# Nanobody edits at a helical surface of a Verrucomicrobiae sulfurtransferase

Target, a sulfurtransferase from Verrucomicrobiae (possibly a single domain of it): MKKIIALIAVIFAVNVQAGEYPDISIADLEKAIKSGKVAIIDVNGKNSYTKRGHIPGAVSFSNKDALAKQLSKVGKDTLVVAYCGSSRCSAYKRGASAAEALGYKNVKHLSAGIAGWIKAGKKVAKK

Starting nanobody (VHH): QVQLVESGGGLVQPGRSLRLSCAASGYTDIIALMAWYRQAPGKQRELVASIVYDFFTKYADSVKGRFTISRDNGKNTVYLQMNSLKPEDTAVYYCNVNNKDYWGQGTQVTVSS

A model of the two together, with the target as the first chain:
């Protein structure tokens, strides 16, 4: 009996290219926030982060020291969620790709963005 | 297709400096991670330094304090300033983008009296 080295799932070699990140719903992100097992990156710039607001607990991609500190507090398997303005915005890829490059394995995109979050009636922080 | 062109290597005496550069072209969008690797004859390719955007740098212990990685935001060009060069720094230096298995020809650095 031979071990089939072909057990390697060649069929499931899904290559996630930089810039392709699974989506997460607002509901699922809220669950992750309540559990305290998520890092959230706002990729909307300082003005949006402070004046329009951000998802509670999110750190701005524009604040490199705060972002480094947030990420250092969590393990590499912790969910990291990046978001920008709305489903038409691709700027979140800068935050998501940074987390991926730093070795975080579970990186997702909130496609609703901050606009969708607010439209859904969710609270924002403005620190 | 991504292409990587390393330059700036040469033959120098111990204690001298060199500045390497690498231009990345053929990419369509985001280059988050840029890095320098080196390979001496008979050895495995090893990470020397890396930078994520302009935020996070990482250095091999053997070069920390002597080498500085930097990046030109407007040109997708990464640099390695190599000060206080030692014979053990002799290697072919390669740049890398986003940890992909794409490599250029590299640039030779030889530190010898």
């Amino acid at each position: 009996m031979k071990k089939i080295i072909a057990l390697i799932a060649v069929i499931f070699a899904v290559n996630v290219q930089a810039g392709e990140y699974p989506d997460i719903s607002i509901a699922d992100l809220e669950k992750a926030i309540k559990s305290g097992k998520v890092a959230i990156i706002d990729v909307n710039g300082k003005n949006s982060y402070t004046k329009r607001g951000h998802i509670p607990g999110a750190v701005s991609f524009s604040n490199k020291d705060a972002l480094a500190k947030q990420l250092s507090k969590v393990g590499k398997d912790t969910l990291v969620v990046a978001y920008c303005g709305s489903s038409r915005c691709s700027a979140y890829k800068r935050g998501a790709s940074a987390a991926e490059a730093l070795g975080y394995k579970n990186v997702k995109h909130l496609s609703a963005g901050i606009a969708g979050w607010i439209k859904a009636g969710k609270k924002v922080a403005k620190k | 297709q991504v292409q990587l062109v390393e330059s700036g290597g040469g033959l120098v005496q111990p204690g001298r400096s060199l500045r390497l550069s690498c231009a990345a072209s053929g990419y369509t969008d985001i280059i988050a991670l840029m890095a320098w690797y080196r390979q001496a004859p008979g050895k495995q390719r090893e990470l020397v330094a890396s930078i994520v955007y302009d935020f996070f740098t990482k250095y091999a212990d053997s070069v920390k304090g002597r080498f500085t990685i930097s990046r030109d935001n407007g040109k997708n060009t990464v640099y390695l300033q190599m000060n206080s060069l030692k014979p053990e720094d002799t290697a072919v230096y390669y740049c890398n983008v986003n940890n992909k298995d794409y490599w250029g020809q590299g640039t030779q650095v030889t530190v010898s009296s």

The site is mostly helical, with target Phe61 contributing from a loop. In the starting design, the binder's CDR2 makes most of the contacts. Val52 rests on target Ala98, Ala101 and Leu102. Tyr53 lies against target Phe61, Arg94 and Ala98 and hydrogen-bonds to Ser97. Phe55 meets target Phe61 and Lys64, and Phe56 covers target Ala68 and Leu102. From CDR1, Ile30 touches target Lys93 and Ala32 touches target Ser97.

All structures and binding effects here are computed, and none comes from experiment. Residues are numbered sequentially along each chain, not by an antibody scheme. Every edit is in the binder, and each candidate is compared with the baseline, the best design up to that point.

## The CDR2 aromatics and their CDR3 neighbor

Candidate 1 changes Tyr53 to Leu and Phe55 to Lys, and predicted binding is greatly reduced. No reliable pose emerges, so the new contacts are unknown. Both original rings lie against target Phe61. Their loss may strip that surface of cover, and the new lysine may be repelled by target Lys64.

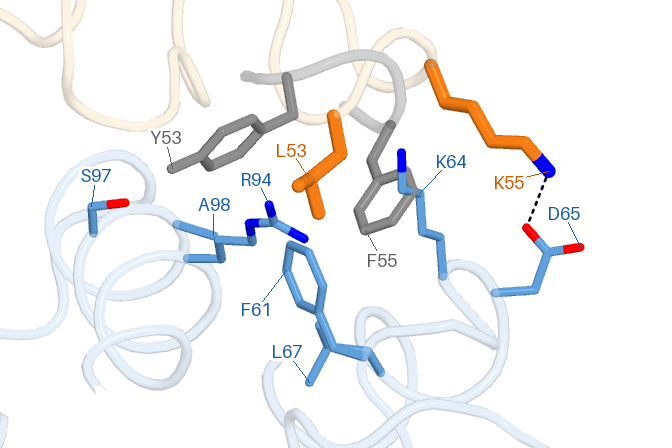
Tyr53 to Leu and Phe55 to Lys near target Phe61, Lys64 and Arg94, with old side chains gray, new ones orange and target residues blue. Each close-up shows one of several predicted models, with close polar atoms joined by dashes; the discussion ignores those that don't recur across predictions.

Candidate 2, with Tyr53 to Trp and Phe56 to Arg, is expected to be a much weaker binder. It too lacks a dependable pose. Arginine would bring a charge to the nonpolar target Ala68 and Leu102, a plausible penalty, although its effect cannot be separated from that of the larger ring at 53.

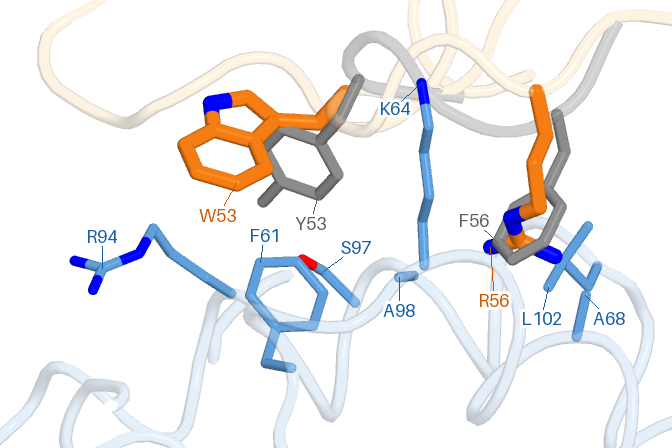
Tyr53 to Trp and Phe56 to Arg, overlaid on the baseline pose near target Phe61, Ala68, Arg94 and Leu102.

In candidate 3, Tyr53 to Phe and Asn99 to Arg are together expected to enhance affinity. Phe53 keeps the contacts with target Phe61, Arg94 and Ala98 but has no hydroxyl to offer Ser97. In CDR3, where Asn99 has no stable partner, the longer arginine hydrogen-bonds to the backbone of target Ala101. The pose shifts, and either edit could be responsible for the gain. Both are carried into the new baseline.

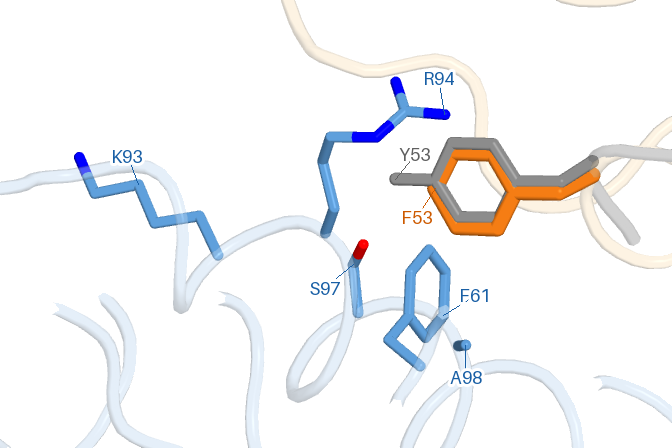
Tyr53 to Phe beside target Phe61, Arg94, Ser97 and Ala98.

Candidate 4 carries Phe55 to Ile and Phe56 to Ile, and the modelled interaction gets weaker. Ile55 still meets target Phe61 and Lys64 in a shifted pose. Phe56 in this baseline spans target Leu67, Ala68 and Leu102, whereas Ile56 misses Leu67. Hydrophobicity alone seems insufficient, since a short, branched side chain covers less surface than a ring.

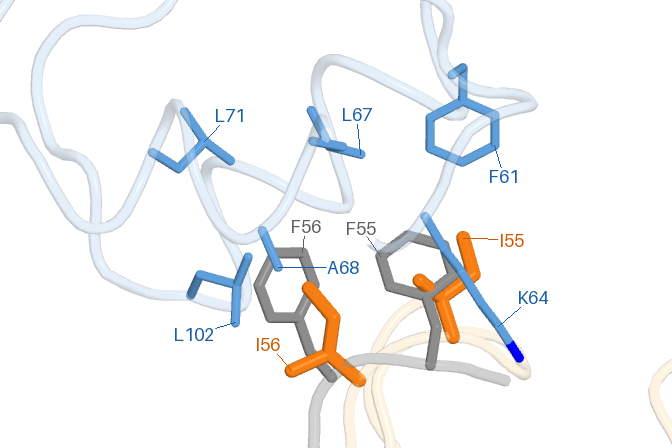
Phe55 to Ile and Phe56 to Ile near target Phe61, Lys64, Leu67, Ala68 and Leu102.

Phe53 to Tyr and Phe56 to Thr, in candidate 5, are expected to reduce affinity. The binder repositions, and Tyr53 regains the hydrogen bond to target Ser97 while keeping the ring's other contacts. The small, polar Thr56 touches only target Leu102, leaving Leu67 and Ala68. The restored bond apparently does not compensate for the lost packing.

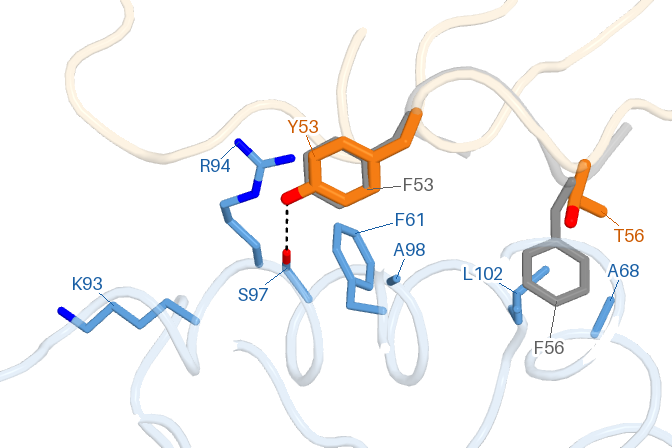
Phe53 to Tyr and Phe56 to Thr among target Phe61, Ala68, Ser97 and Leu102.

## CDR1 and the adjoining loops

For candidate 6, Ile30 to Glu with Phe56 to Ile, predicted binding is sharply reduced. Glu30 trades the isoleucine's packing on target Lys93 for a salt bridge with Arg94. The pose moves, and Ile56 holds no persistent contact, although it keeps some in candidate 4. The new charge pair may draw the binder away from the hydrophobic patch around target Leu102.

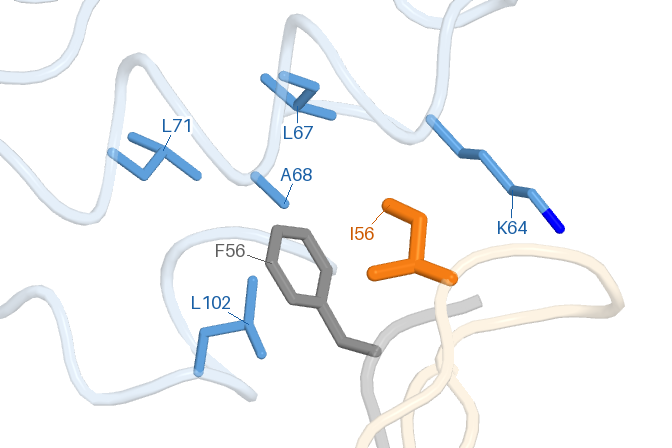
Phe56 to Ile near target Leu67, Ala68 and Leu102.

Candidate 7 combines Leu33 to Phe with Phe53 to Trp and is expected to be a weaker binder. Phe33 only grazes target Ala101, as the leucine does. Trp53 retains target Phe61, Arg94 and Ala98 and adds hydrogen bonds to Ser97 and the Arg94 backbone. These contacts do not explain the decline, though the accompanying change of pose may reflect a cost of fitting larger side chains.

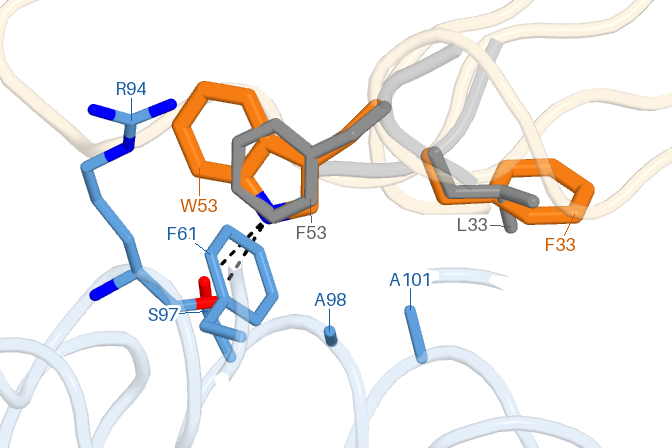
Leu33 to Phe and Phe53 to Trp near target Phe61, Arg94, Ser97 and Ala101.

With Ala32 to Gly and Asp54 to Tyr in candidate 8, the modelled interaction gets much weaker. The complex has no trustworthy pose. Glycine removes the methyl group that touches target Ser97 and makes CDR1 more flexible. Asp54 has no lasting target contact, but it may help shape the CDR2 turn or complement the basic target surface.

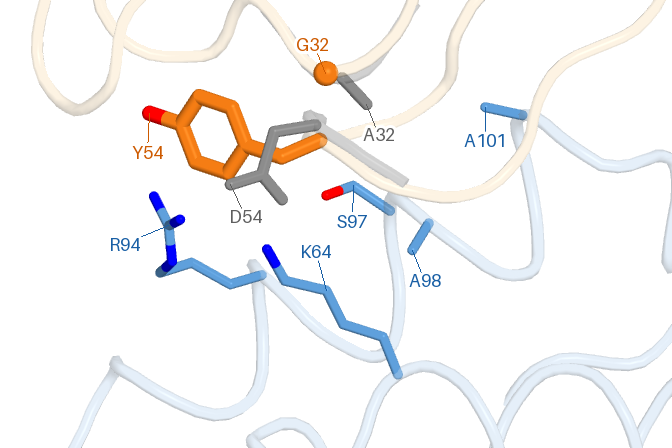
Ala32 to Gly and Asp54 to Tyr, overlaid on the baseline pose near target Lys64, Arg94 and Ser97.

Candidate 9 makes the edits Leu33 to Ile and Arg99 to Val, which are expected to reduce affinity greatly. Its placement on the target is uncertain. Valine's side chain cannot reproduce the hydrogen bond from Arg99 to target Ala101, and Leu33 only brushes that same residue. Both replacements branch close to the backbone and could disturb the loops, but the contacts leave the cause unresolved.

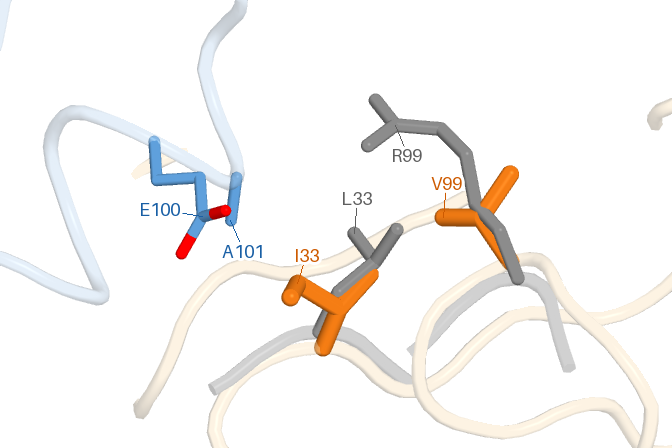
Leu33 to Ile and Arg99 to Val, overlaid on the baseline pose near target Glu100 and Ala101.

## The surface around target Phe61, Lys64 and Arg94

Candidate 10 changes Phe53 to Glu and Arg99 to Leu, and predicted binding is improved. Glu53 keeps contact with target Phe61, leaves Ala98, reaches Lys64 and forms a salt bridge with Arg94. An acidic side chain plausibly suits this spot between basic residues. Leu99 gives up the hydrogen bond to target Ala101 and finds no steady partner.

The rest of the interface adjusts as the pose shifts. Binder Leu33 now packs against target Ala101, Phe55 exchanges target Phe61 for Asp65, and Phe56 gains target Lys64. The benefit may owe as much to this reseating as to the salt bridge. Glu53 and Leu99 both enter the baseline.

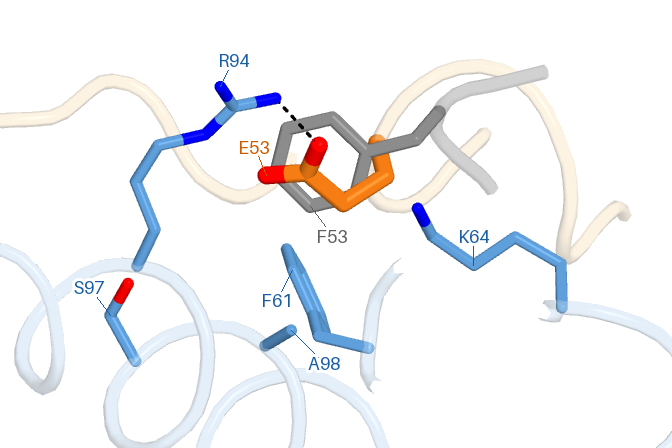
Phe53 to Glu among target Phe61, Lys64, Arg94 and Ala98.

Candidate 11, Phe56 to Glu with Lys100 to Phe, is expected to be a far weaker binder. No convincing pose is found. Phe56 now covers target Lys64, Leu67, Ala68 and Leu102, and a carboxylate is probably a poor match for this largely nonpolar patch despite the lysine. Binder Lys100 has no stable target contact, so any effect of replacing it is unexplained.

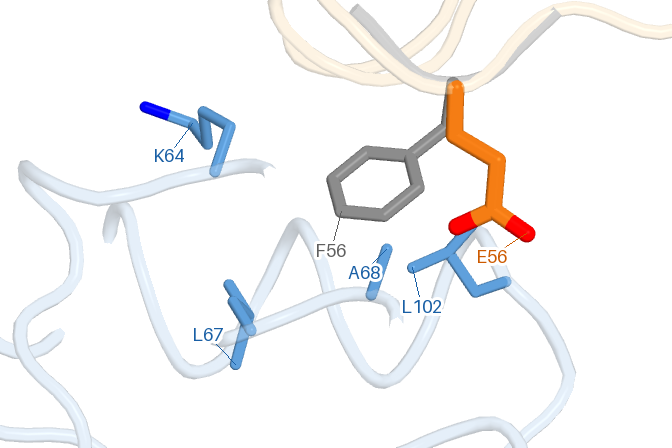
Phe56 to Glu, overlaid on the baseline pose near target Lys64, Leu67, Ala68 and Leu102.

## The contact with target Ala98, Ala101 and Leu102

In candidate 12, Val52 to Met and Phe55 to Leu make the modelled interaction much weaker. The binder cannot be placed with confidence. Val52 sits against target Ala98, Ala101 and Leu102, where the short alanines let the helix come close and may leave little room for methionine. Leu55 also removes the ring lying along target Lys64 and Asp65.

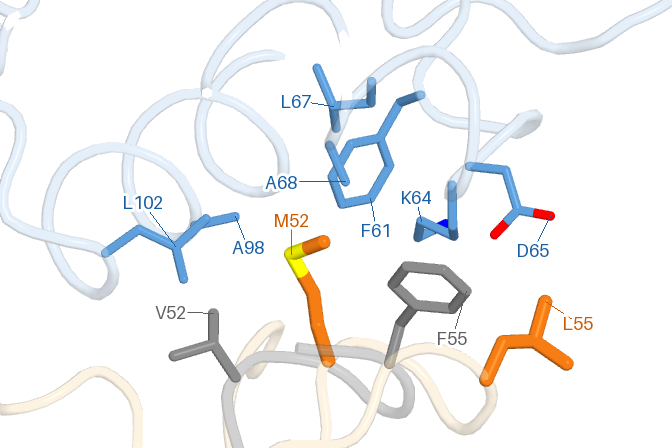
Val52 to Met and Phe55 to Leu near target Lys64, Asp65, Ala98 and Leu102.

Candidate 13 introduces Ile30 to Tyr and Val52 to Trp, and predicted binding is greatly reduced. Again there is no reliable pose. Tryptophan is far bulkier than valine and could hold CDR2 off the target helix. Tyr30 simultaneously alters the contact with target Lys93, so the loss cannot be assigned to position 52 alone.

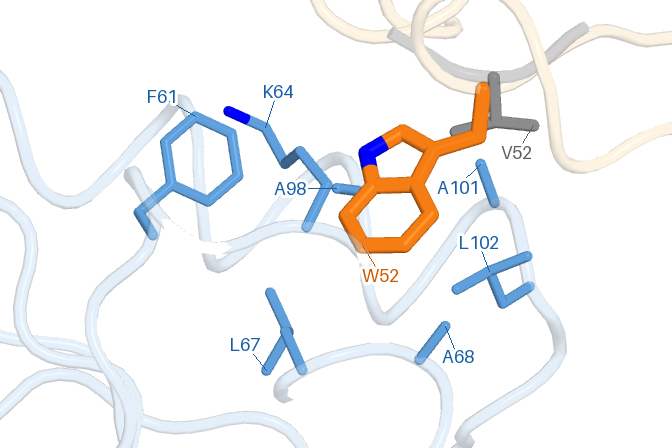
Val52 to Trp facing target Ala98, Ala101 and Leu102.

## CDR2 across the site, with the flanking loops

Glu53 to Ala and Phe55 to Tyr, in candidate 14, are expected to reduce affinity substantially. Ala53 scarcely reaches target Phe61 and loses both Lys64 and the salt bridge with Arg94. In the altered pose, Tyr55 keeps target Lys64 but not Asp65, and Phe56 loses target Lys64. Much of the arrangement gained in candidate 10 is undone.

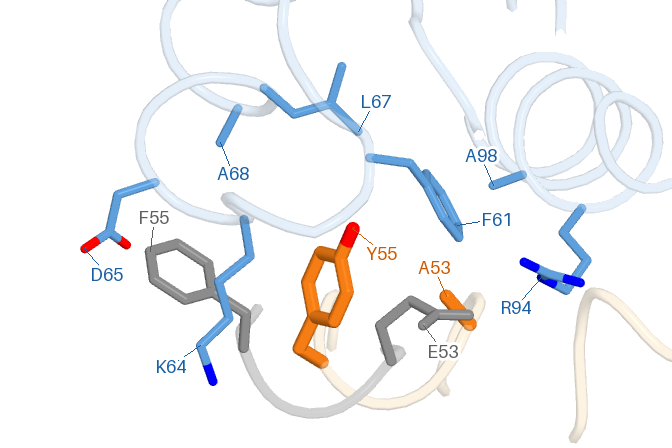
Glu53 to Ala and Phe55 to Tyr near target Phe61, Lys64, Asp65 and Arg94.

Candidate 15 pairs Glu53 to Ser with Leu99 to Phe and is expected to be a much weaker binder. Like alanine, serine makes only a glancing contact with target Phe61 and has no charge for Arg94. The binder shifts, and Phe55 leaves target Asp65. Position 99 stays out of steady contact before and after, which suggests that the short side chain at 53 is the main liability.

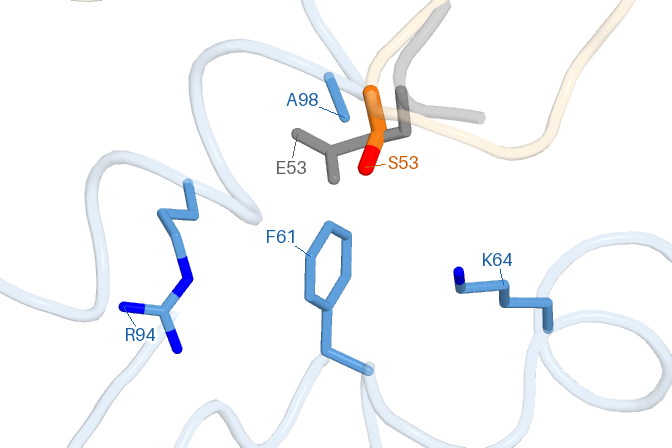
Glu53 to Ser beside target Phe61, Lys64 and Arg94.

For candidate 16, with Val52 to Phe and Asn98 to Thr, the modelled interaction gets far weaker. No dependable pose results. Binder Asn98, in CDR3, has no persistent target contact, though it could support its own loop. As with methionine and tryptophan, a larger residue at 52 may crowd target Ala98, Ala101 and Leu102.

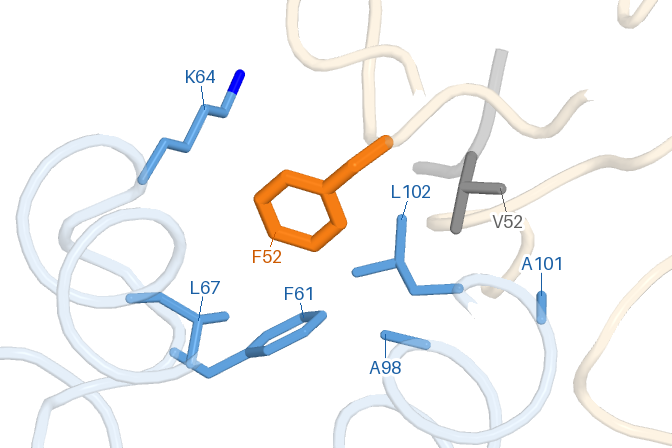
Val52 to Phe facing target Ala98, Ala101 and Leu102.

Candidate 17 changes Phe55 to Ile and Phe56 to Leu, and predicted binding is strongly reduced. Its pose is unresolved. The original rings together cover target Lys64, Asp65, Leu67, Ala68 and Leu102. In line with candidate 4, smaller aliphatic side chains seem unable to replace that broad surface.

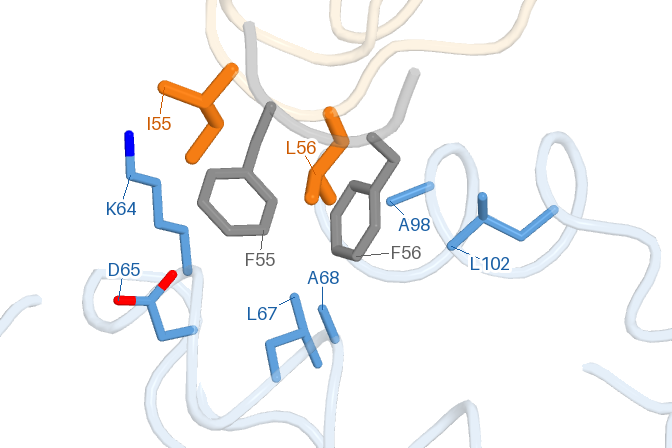
Phe55 to Ile and Phe56 to Leu near target Lys64, Asp65, Leu67, Ala68 and Leu102.

Candidate 18, Glu53 to Phe with Leu99 to Ser, is expected to be a weaker binder. Phe53 returns to target Phe61, Arg94 and Ala98, without the salt bridge or the Lys64 contact. Ser99, like the leucine, has no steady partner. Binder Leu33 loses its packing on target Ala101, Phe55 loses target Asp65, and Phe56 loses target Lys64. This reversal suggests that those contacts depend on Glu53, although position 99 changes too.

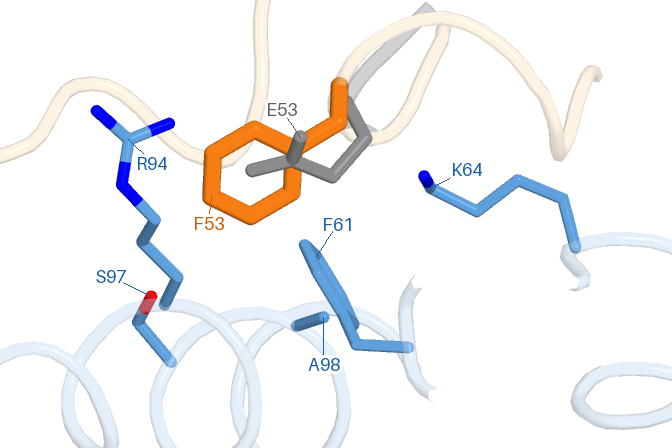
Glu53 to Phe among target Phe61, Lys64, Arg94 and Ala98.

In candidate 19, Leu33 to Trp and Glu53 to Ile are expected to reduce affinity greatly. The binder has no well-defined position. Isoleucine cannot form the salt bridge with target Arg94, and tryptophan may be too large for the space where Leu33 meets target Ala101.

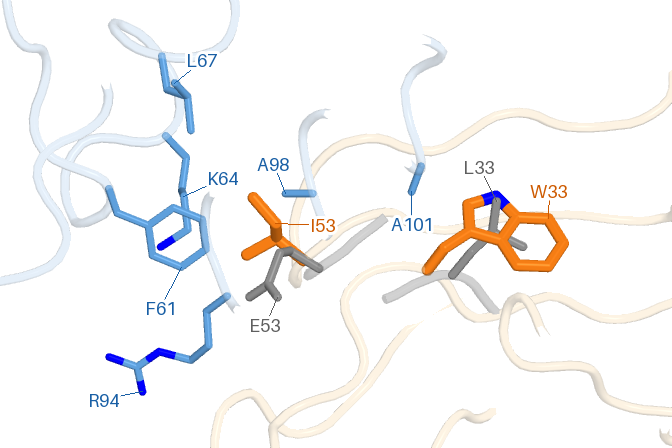
Leu33 to Trp and Glu53 to Ile near target Phe61, Arg94 and Ala101.

## The resulting design

Candidate 10 is the best overall and differs from the start by Tyr53 to Glu and Asn99 to Leu. It is expected to be a much stronger binder than the starting nanobody, with moderate confidence in the modelled interface.

Final sequence: QVQLVESGGGLVQPGRSLRLSCAASGYTDIIALMAWYRQAPGKQRELVASIVEDFFTKYADSVKGRFTISRDNGKNTVYLQMNSLKPEDTAVYYCNVNLKDYWGQGTQVTVSS

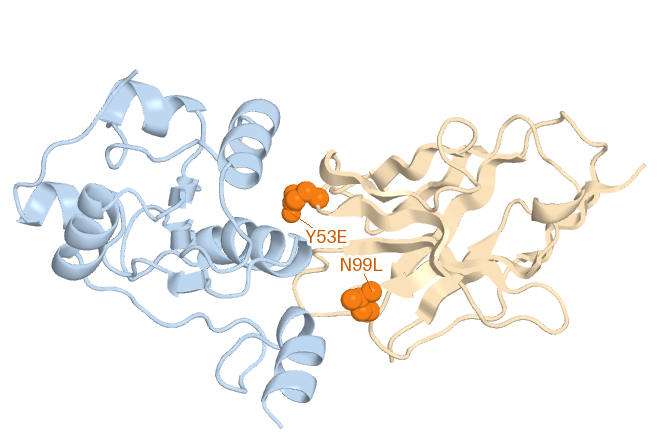
The final complex, with the target pale blue, the binder pale orange and the side chains that differ from the start as orange spheres.

## What this target wants from a binder

The predictions favor an interface carried by CDR2 positions 52, 53, 55 and 56. Because every candidate contains paired edits, the preference at each position is an inference. Position 52 appears to need a compact hydrophobe, valine, against target Ala98, Ala101 and Leu102. At 53, glutamate is favored for reaching target Phe61 and Lys64 while pairing with Arg94, and phenylalanine is the nearest alternative. Phenylalanine is preferred at both 55 and 56, covering target Lys64 and Asp65 and the nonpolar patch of Leu67, Ala68 and Leu102.

In CDR1, the models favor keeping Ile30, Ala32 and Leu33 against target Lys93, Ser97 and Ala101, respectively. Leucine is retained at binder position 99, but it has no steady contact and its role is uncertain.

The predictions argue against extra bulk at 33 or 52, short side chains at 53, and smaller or charged replacements at 55 and 56. They also give no reason to add a hydrogen bond or salt bridge at the expense of the surrounding packing.